# Designing a minibinder for a putative acetyltransferase

The target is a putative acetyltransferase from Actinomycetes.

Target sequence: MGLVSYDERYWGGGFGTEALRMWTTYLFSRTDALRLDFATYSGNPGMITPGRRLGFVEEGRFRRARRWSGGVHDAVVYGALREEWDQMNH

Starting binder: MILLVLRARLNGGSVLESFIEKDDEGRIIIRLADFIIRIDSASSSSDDSRRFIRRLRRRFSEVDPFLERFLSQ

The predicted pose of the binder on its target:
Amino acid sequence: MGLVSYDERYWGGGFGTEALRMWTTYLFSRTDALRLDFATYSGNPGMITPGRRLGFVEEGRFRRARRWSGGVHDAVVYGALREEWDQMNH
Amino acid sequence: MILLVLRARLNGGSVLESFIEKDDEGRIIIRLADFIIRIDSASSSSDDSRRFIRRLRRRFSEVDPFLERFLSQ
């Protein structure tokens, strides 16, 4: 599972939350996936905050697995289940 | 630069990865398998964010054929 950097400047103004919502809903509507996930590093609130706001749940954490500019961070995985996504009326 | 990656694990065990990226000119690129959409760059204002979201929604009909090709393999 790969780690993805996040540019906070692009996700400001609510764009990140709305994009994540629409893309997640689209993929669930067009696939038979029971869940979706994304991976990031523990110091990335620009991905973590939108994920938590939309009901993604931390499902994995690998301590000190990611070195990023200026520090060492955990690798974290957030997931969403189809049945939960449908119940939240996204 | 990659801005967002979502992974869908399908019942057959394959993984569909989708990417939202930024090119050197600041345009937002969505990549799904071999399908690529280039969208005007977003700004920091909330109005520009809503405009981007509306444009993305209109492009779903362009994504569907490529997604169905991937799923049928």
């Amino acid at each position: 599972m790969g780690l993805v950097s996040y540019d906070e400047r692009y996700w400001g103004g609510g764009f990140g939350t709305e994009a994540l919502r629409m893309w997640t809903t689209y993929l669930f509507s067009r696939t038979d996936a029971l869940r979706l996930d994304f991976a990031t590093y523990s110091g990335n609130p620009g991905m973590i905050t939108p994920g938590r706001r939309l009901g993604f749940v931390e499902e994995g954490r690998f301590r000190r697995a990611r070195r990023w500019s200026g520090g060492v961070h955990d690798a974290v995985v957030y997931g969403a289940l189809r049945e939960e996504w449908d119940q939240m009326n996204h | 630069m990659i801005l967002l990656v979502l992974r869908a694990r399908l019942n057959g065990g394959s993984v569909l990865e989708s990417f939202i990226e930024k090119d050197d000119e600041g345009r937002i690129i969505i990549r799904l398998a071999d399908f690529i959409i280039r969208i005007d760059s977003a700004s920091s204002s909330s109005d520009d964010s809503r405009r981007f979201i509306r444009r993305l929604r209109r492009r779903f009909s362009e994504v569907d054929p490529f997604l169905e090709r991937f799923l049928s393999q």

Nothing here is measured in a lab: every structure and every outcome is a computed prediction.

## The first strand and its neighbours

Q: Binder Leu6 rests against target Trp23, Leu27, Phe38 and Phe56, while Ile28, Phe52 and Leu56 touch target Tyr10, Phe15 and Met22 respectively. Would Leu6→Met, Ile28→Lys, Phe52→Ser and Leu56→Gln help or hurt the interaction?

A: Hurt badly, by prediction, so the starting binder remains the working design. No reliable complex emerges. Making three hydrophobic contact residues polar probably removes packing, though no single edit can be blamed.

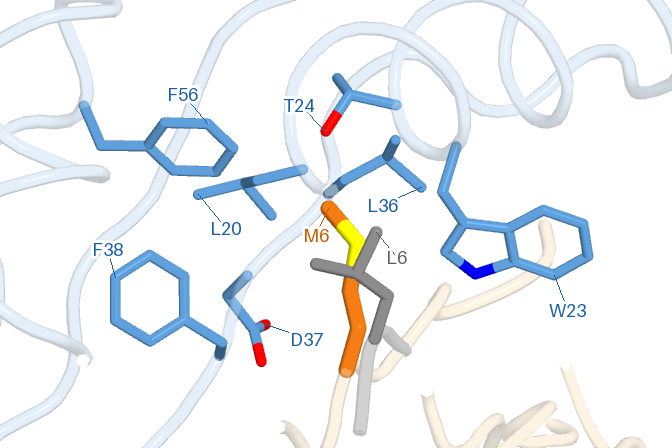
Leu6→Met near target Trp23, Phe38 and Phe56, with the old side chain gray, the new one orange and target residues blue. Only one of the repeated predictions is pictured each time, with dashes for its possible hydrogen bonds; only those that persist from model to model count as bonds in the text.

Q: Binder Leu4 touches target Met47, and Arg9 only grazes target Ala33, Leu34 and Arg35. Would binding be better or worse after Leu4→Met and Arg9→Tyr?

A: Far better, the prediction says, and both edits enter the working design. Met4 reaches target Phe38 as well as Met47. Tyr9 lies against target Arg35 and Asp37, pairing backbones with the former and hydrogen-bonding to the latter. Binder Leu3 and Val5 gain backbone hydrogen bonds to target Thr40 and Ala39, and Ala8 meets target Leu36. Together, the edits seem to zip the binder's first strand further along the target's strand.

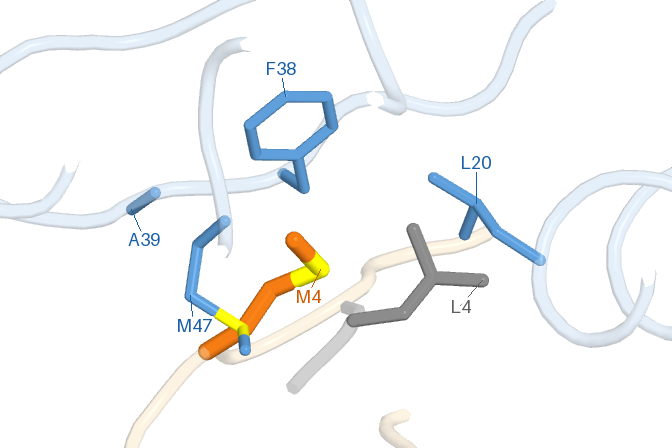
Leu4→Met beside target Phe38 and Met47, with the old binder laid onto the new pose.

Q: Binder Leu3 hydrogen-bonds to target Thr40 and touches Met47, while binder Leu71 sits on target Thr31. Are Leu3→Val and Leu71→Arg an upgrade?

A: No, a large predicted downgrade, and neither is kept. Val3 only skims the target, and Arg71 finds no lasting partner. Lost hydrophobic contact at both sites may be responsible.

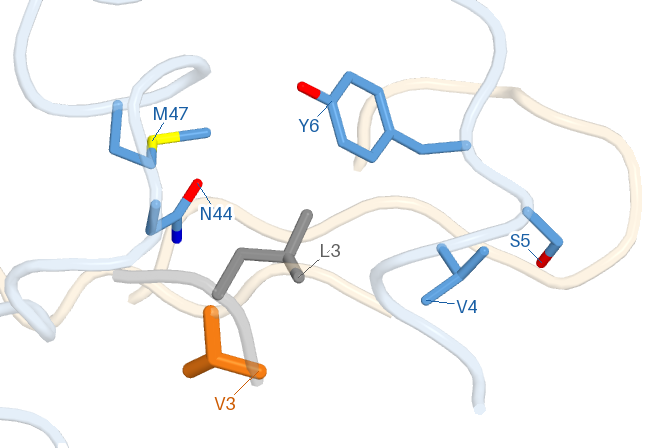
Leu3→Val near target Asn44 and Met47.

Q: Binder Asn11 rests on target Asp32 with a backbone hydrogen bond, and Ile53 touches target Glu18 and Met22. Would Asn11→Arg and Ile53→Leu leave binding unaffected?

A: No, predicted binding drops sharply, so the working design stands. Arg11 keeps target Asp32 and adds Leu34, but Leu53 loses target Met22, and binder Leu3 and Val5 lose their backbone bonds. The reshaped side chain at 53 may alter how the binder sits.

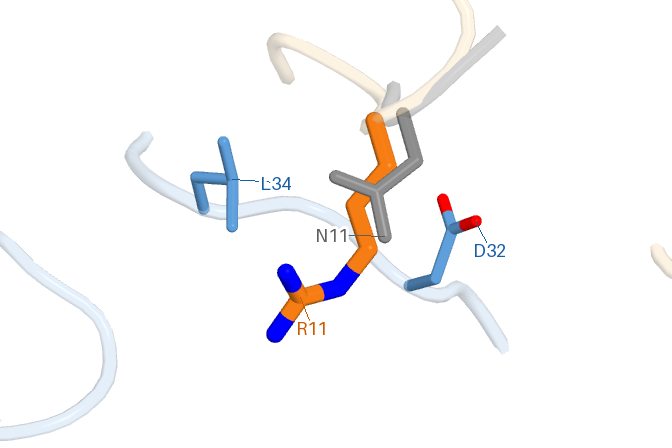
Asn11→Arg beside target Asp32 and Leu34.

## Around target Trp23 and the paired strands

Q: Binder Ser18 hydrogen-bonds to target Trp23, Leu56 covers target Ala19 and Met22, Leu16 brushes target Leu27 and Thr31, and Asp40 has no regular partner. Would Leu16→Glu, Ser18→Gly, Asp40→Ile and Leu56→Arg help or hurt?

A: They are predicted to hurt greatly and are dropped. The binder cannot be placed with confidence. Charges beside nonpolar target residues and a flexible glycine within a strand are both plausible causes.

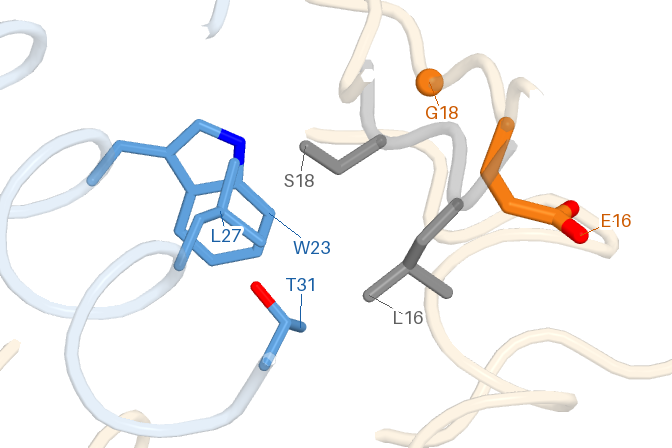
Ser18→Gly and Leu16→Glu near target Trp23, Leu27 and Thr31.

Q: Binder Val5 pairs backbones with target Ala39, Asn11 meets target Asp32, Ile53 meets target Glu18 and Met22, and Ile2 has no stable contact. Would binding be better or worse after Ile2→Met, Val5→Leu, Asn11→Val and Ile53→Leu?

A: Much worse, as modelled, so nothing carries forward. Met2 reaches target Met47 while binder Leu3 loses it, and Val11 holds target Asp32. Leu5 loses the backbone pairing, and Leu53 leaves target Met22. Leucine favors strands less than valine does, which may contribute.

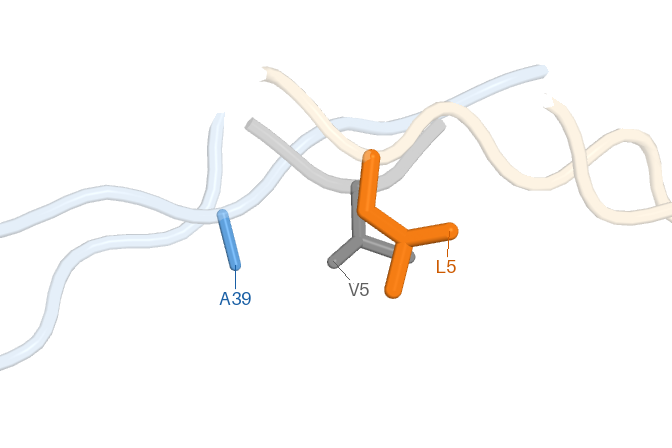
Val5→Leu beside target Ala39.

Q: Binder Phe60 lies against target Met22, Trp23 and Tyr26, and Arg7 pairs backbones with target Asp37. Binder Leu6 now only grazes the patch around target Trp23 and Phe38, as Arg27 does target Tyr10. Are Leu6→Ile, Arg7→Gly, Arg27→Glu and Phe60→Leu an upgrade?

A: No, a steep predicted downgrade, and they are discarded. Ile6 stays in light contact, Gly7 keeps the pairing and Glu27 has no partner. Leu60 retains its neighbours but loses a backbone hydrogen bond to target Tyr26. A floppier strand or the missing aromatic ring could be the cost.

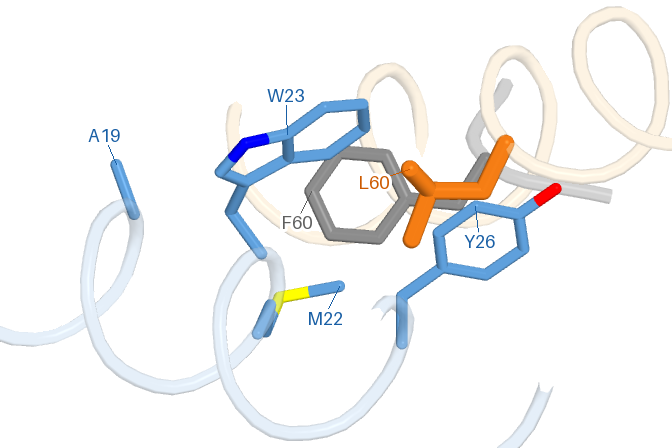
Phe60→Leu among target Met22, Trp23 and Tyr26.

Q: Binder Ser18 and Phe60 both touch target Trp23, Lys22 skims target Ser5 and Asp7, and Ser41 skims target Tyr10 and Phe15. Would Ser18→Ile, Lys22→Arg, Ser41→Ala and Phe60→Arg leave binding unaffected?

A: No, computed binding falls a long way, and the step is rejected. The binder shifts, with Arg22 and Arg60 bonding to the backbones of target Arg9 and Met22. Ile18 adds target Leu27 but cannot keep serine's hydrogen bond to target Trp23. That loss, or a charge amid aromatic rings, may outweigh the gains.

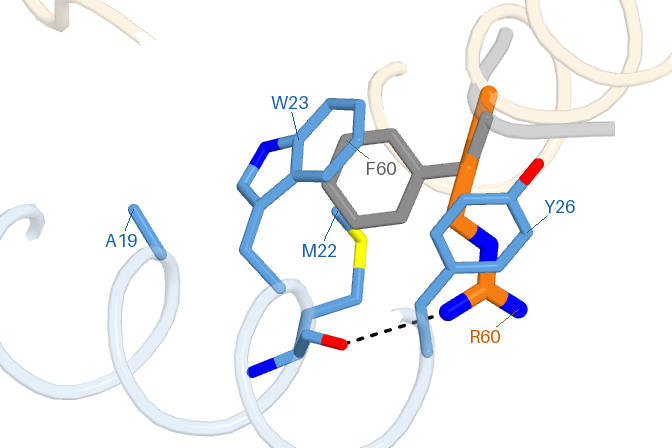
Phe60→Arg among target Met22, Trp23 and Tyr26.

Q: Binder Ala8 sits on target Leu36 and Ile28 on target Trp11, while Leu6 makes light contact and Met1 none that lasts. Would Met1→Tyr, Leu6→Ala, Ala8→Arg and Ile28→Tyr help or hurt?

A: Hurt severely, by prediction, leaving the working design unchanged. There is no dependable structure to inspect, but arginine may be too bulky and polar for the place alanine fills.

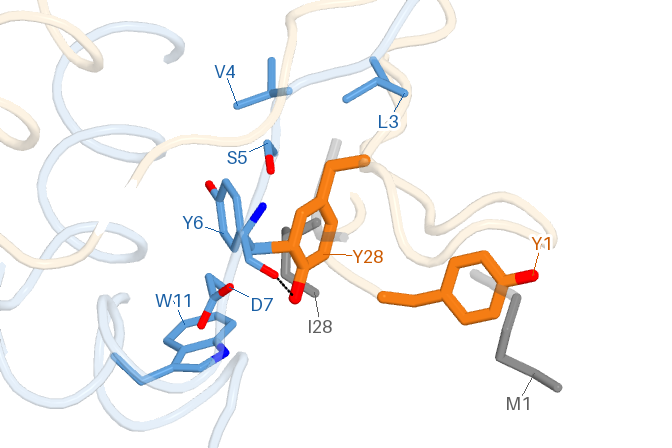
Ile28→Tyr and Met1→Tyr with target Tyr6, Asp7 and Trp11.

Q: Binder Leu16 brushes target Leu27 and Thr31, and Val63 touches target Tyr26. Would binding be better or worse after Leu16→Met and Val63→Ile?

A: Far worse in the prediction, so the pair is set aside. Met16 makes the same faint contacts, and Ile63 adds target Trp23, which does not explain the drop. The cost may lie elsewhere, as binder Leu3 loses its bond to target Thr40 and Ala8 leaves target Leu36.

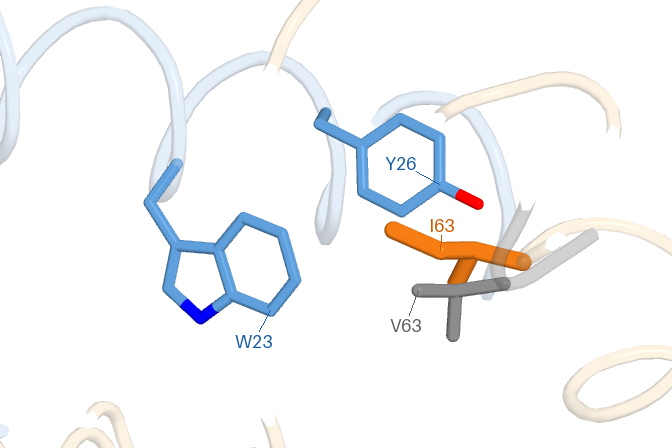
Val63→Ile beside target Trp23 and Tyr26.

## Along the target strand, from Asp32 to Thr40

Q: Binder Met4 touches target Phe38 and Met47, Asn11 target Asp32, and Ile53 target Glu18 and Met22, while Ser43 grazes target Phe15. Are Met4→Leu, Asn11→Arg, Ser43→Asp and Ile53→Leu an upgrade?

A: No, they are a large modelled downgrade and are not adopted. All four positions keep their partners, and Leu4 adds target Leu20. However, binder Leu3 and Val5 lose their backbone bonds, suggesting that this end of the strand loosens.

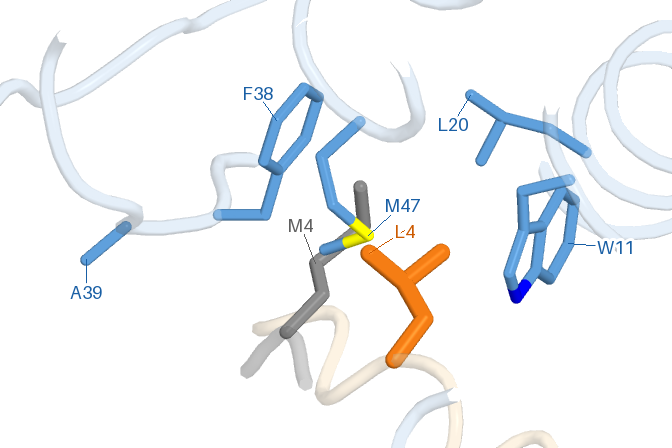
Met4→Leu near target Leu20, Phe38 and Met47.

Q: Binder Leu10 touches target Thr31, Leu56 covers target Ala19 and Met22, Ser41 skims target Tyr10 and Phe15, and Glu25 has no steady partner. Would Leu10→Met, Glu25→Gln, Ser41→Ile and Leu56→Arg leave binding unaffected?

A: No, expected binding drops heavily, and the working design stays. In a shifted pose, Met10 adds target Ala33 and Ile41 settles on target Phe15, but Arg56 holds nothing. Losing leucine's hydrophobic contact with the target helix is a likely contributor.

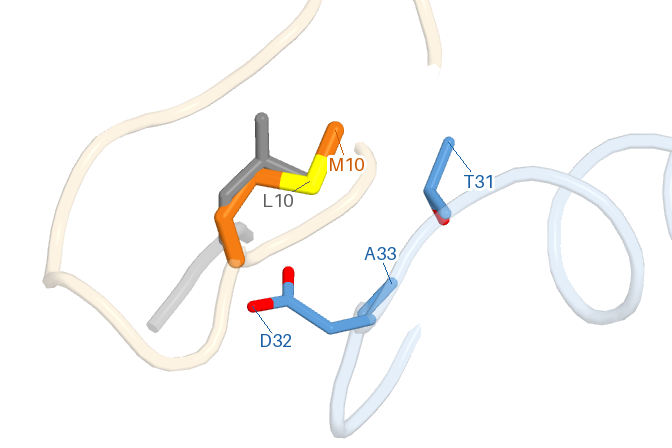
Leu10→Met beside target Thr31, Asp32 and Ala33.

Q: Binder Leu6 lightly meets target Leu20, Trp23, Thr24, Asp37 and Phe38, Leu56 and Phe60 share target Met22, and Ala42 has no lasting contact. Would Leu6→Asp, Ala42→Val, Leu56→Asn and Phe60→Tyr help or hurt?

A: Hurt a great deal, as computed, and none is retained. No trustworthy pose results. Aspartate probably fits poorly in a largely nonpolar patch beside another acid, and position 56 again turns polar.

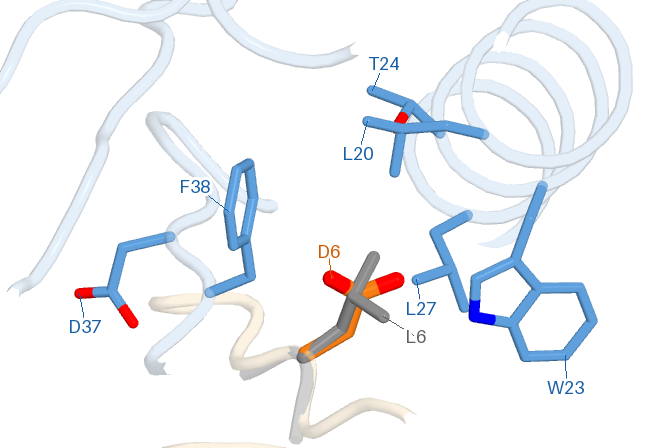
Leu6→Asp near target Leu20, Trp23, Asp37 and Phe38.

Q: Binder Met4 touches target Phe38 and Met47, Val5 pairs with target Ala39, and Tyr9 holds target Arg35 and Asp37, while Ala42 lacks a partner. Would binding be better or worse after Met4→Val, Val5→Ile, Tyr9→Leu and Ala42→Asp?

A: Much worse, by prediction, so these are dropped. The binder's placement becomes uncertain. Valine lacks methionine's reach and leucine lacks tyrosine's ring and hydroxyl, so the strand may lose support at both ends.

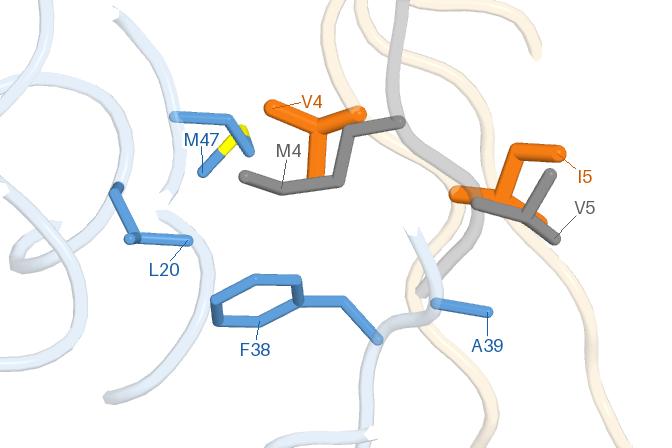
Met4→Val and Val5→Ile near target Phe38, Ala39 and Met47.

## The binder helix and the target's Tyr26 to Asp32 stretch

Q: Binder Phe60 covers target Met22, Trp23 and Tyr26, Ile20 touches target Trp11, Leu71 touches target Thr31, and Leu6 makes glancing contacts. Are Leu6→Val, Ile20→Val, Phe60→Met and Leu71→Ala an upgrade?

A: No, a major predicted downgrade, and the working design holds. Val20 loses its contact, Met60 leaves target Met22, and Val6 and Ala71 only graze the surface. All four side chains shrink, probably leaving the interface underfilled.

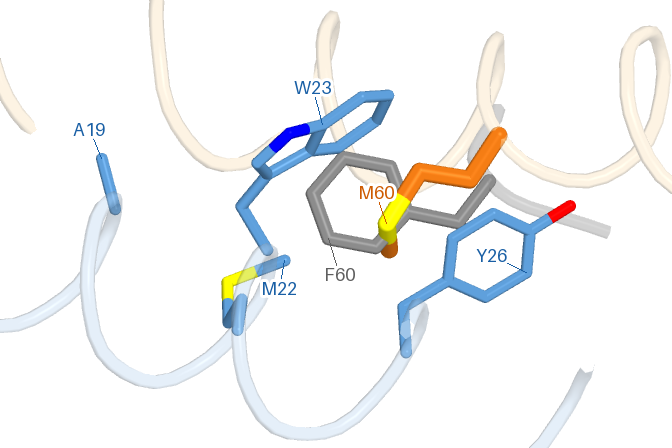
Phe60→Met near target Ala19, Met22, Trp23 and Tyr26.

Q: Binder Arg7 pairs backbones with target Asp37, while Asp64 hydrogen-bonds to target Tyr26 and forms a salt bridge with target Arg30. Would Arg7→Tyr and Asp64→Glu leave binding unaffected?

A: No, predicted binding plunges, and both are rejected. With no convincing complex, the cause is uncertain. Glutamate may be too long for aspartate's bonding geometry, or the positive charge near target Asp37 may matter.

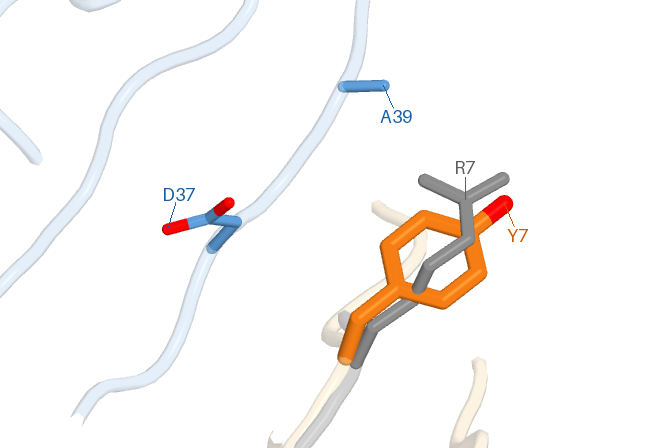
Arg7→Tyr beside target Asp37 and Ala39.

Q: Binder Asn11 holds target Asp32, Lys22 skims target Ser5 and Asp7, Val63 touches target Tyr26, and Ile2 has no firm contact. Would Ile2→Pro, Asn11→Arg, Lys22→Arg and Val63→Ile help or hurt?

A: Help, the prediction says, and all four join the working design. Pro2 still lacks a partner, Arg11 keeps target Asp32, Arg22 brushes target Trp11, and Ile63 adds target Trp23. Fuller packing or a stiffer chain end may contribute. Yet every edit except the proline also appears in a losing step, and the contacts do not settle the credit.

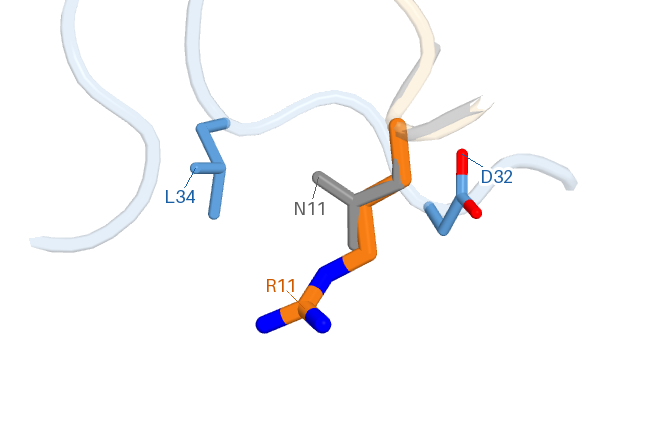
Asn11→Arg next to target Asp32 and Leu34.

Q: Binder Ile53 and Phe60 line the target helix from Glu18 to Tyr26, Ser41 grazes target Phe15, and Ala42 has no regular partner. Would binding be better or worse after Ser41→Ala, Ala42→Asn, Ile53→Leu and Phe60→Met?

A: Far worse, as modelled, so they are not kept. Leu53 and Met60 retain their partners, Ala41 and Asn42 have none, and binder Ile39 leaves target Ala19. These small changes do not explain so large a drop.

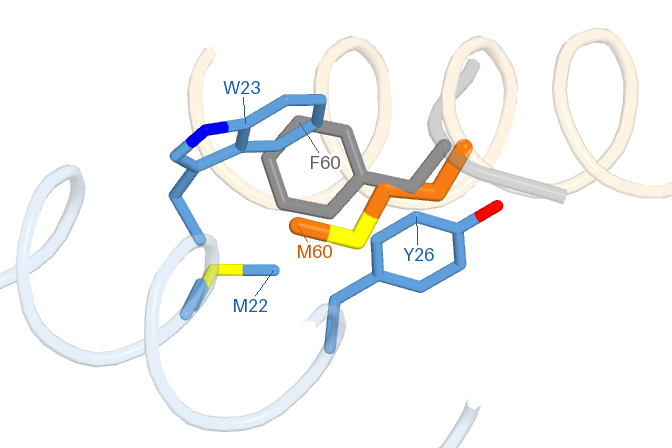
Phe60→Met against target Met22, Trp23 and Tyr26.

## The whole interface

The best design carries Ile2→Pro, Leu4→Met, Arg9→Tyr, Asn11→Arg, Lys22→Arg and Val63→Ile. Its interface is confidently modelled, and it is predicted to bind far better than the start.

Final binder: MPLMVLRAYLRGGSVLESFIERDDEGRIIIRLADFIIRIDSASSSSDDSRRFIRRLRRRFSEIDPFLERFLSQ

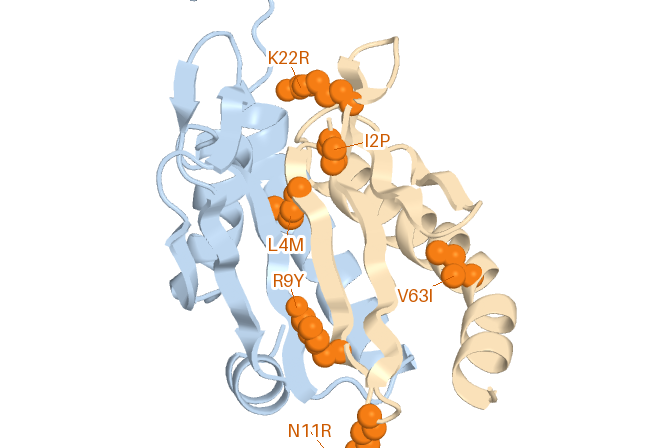
The final complex, with the target pale blue, the binder pale orange and side chains that differ from the start as orange spheres.

The predictions favor a binder strand that pairs along the target's, with positions 5, 7 and 9 bonding to the backbones of target Ala39, Asp37 and Arg35. They prefer methionine at 4, reaching target Phe38 and Met47, together with tyrosine at 9, lying over target Arg35 and Asp37. The best design also keeps leucines at 3 and 6 and a small alanine at 8.

Against the target helix, they favor hydrophobic binder residues: Phe52, Ile53, Leu56, Phe60 and Ile63. Polar anchors complete the surface, with binder Ser18 bonding to target Trp23 and Asp64 to target Tyr26 and Arg30.

They disfavor designs that make binder position 6 or 56 polar, replace Phe60, swap Ile53 for leucine, shrink several packing residues or loosen the strand's backbone bonds. Because these edits always come in groups, each warning reflects a pattern and not an isolated effect.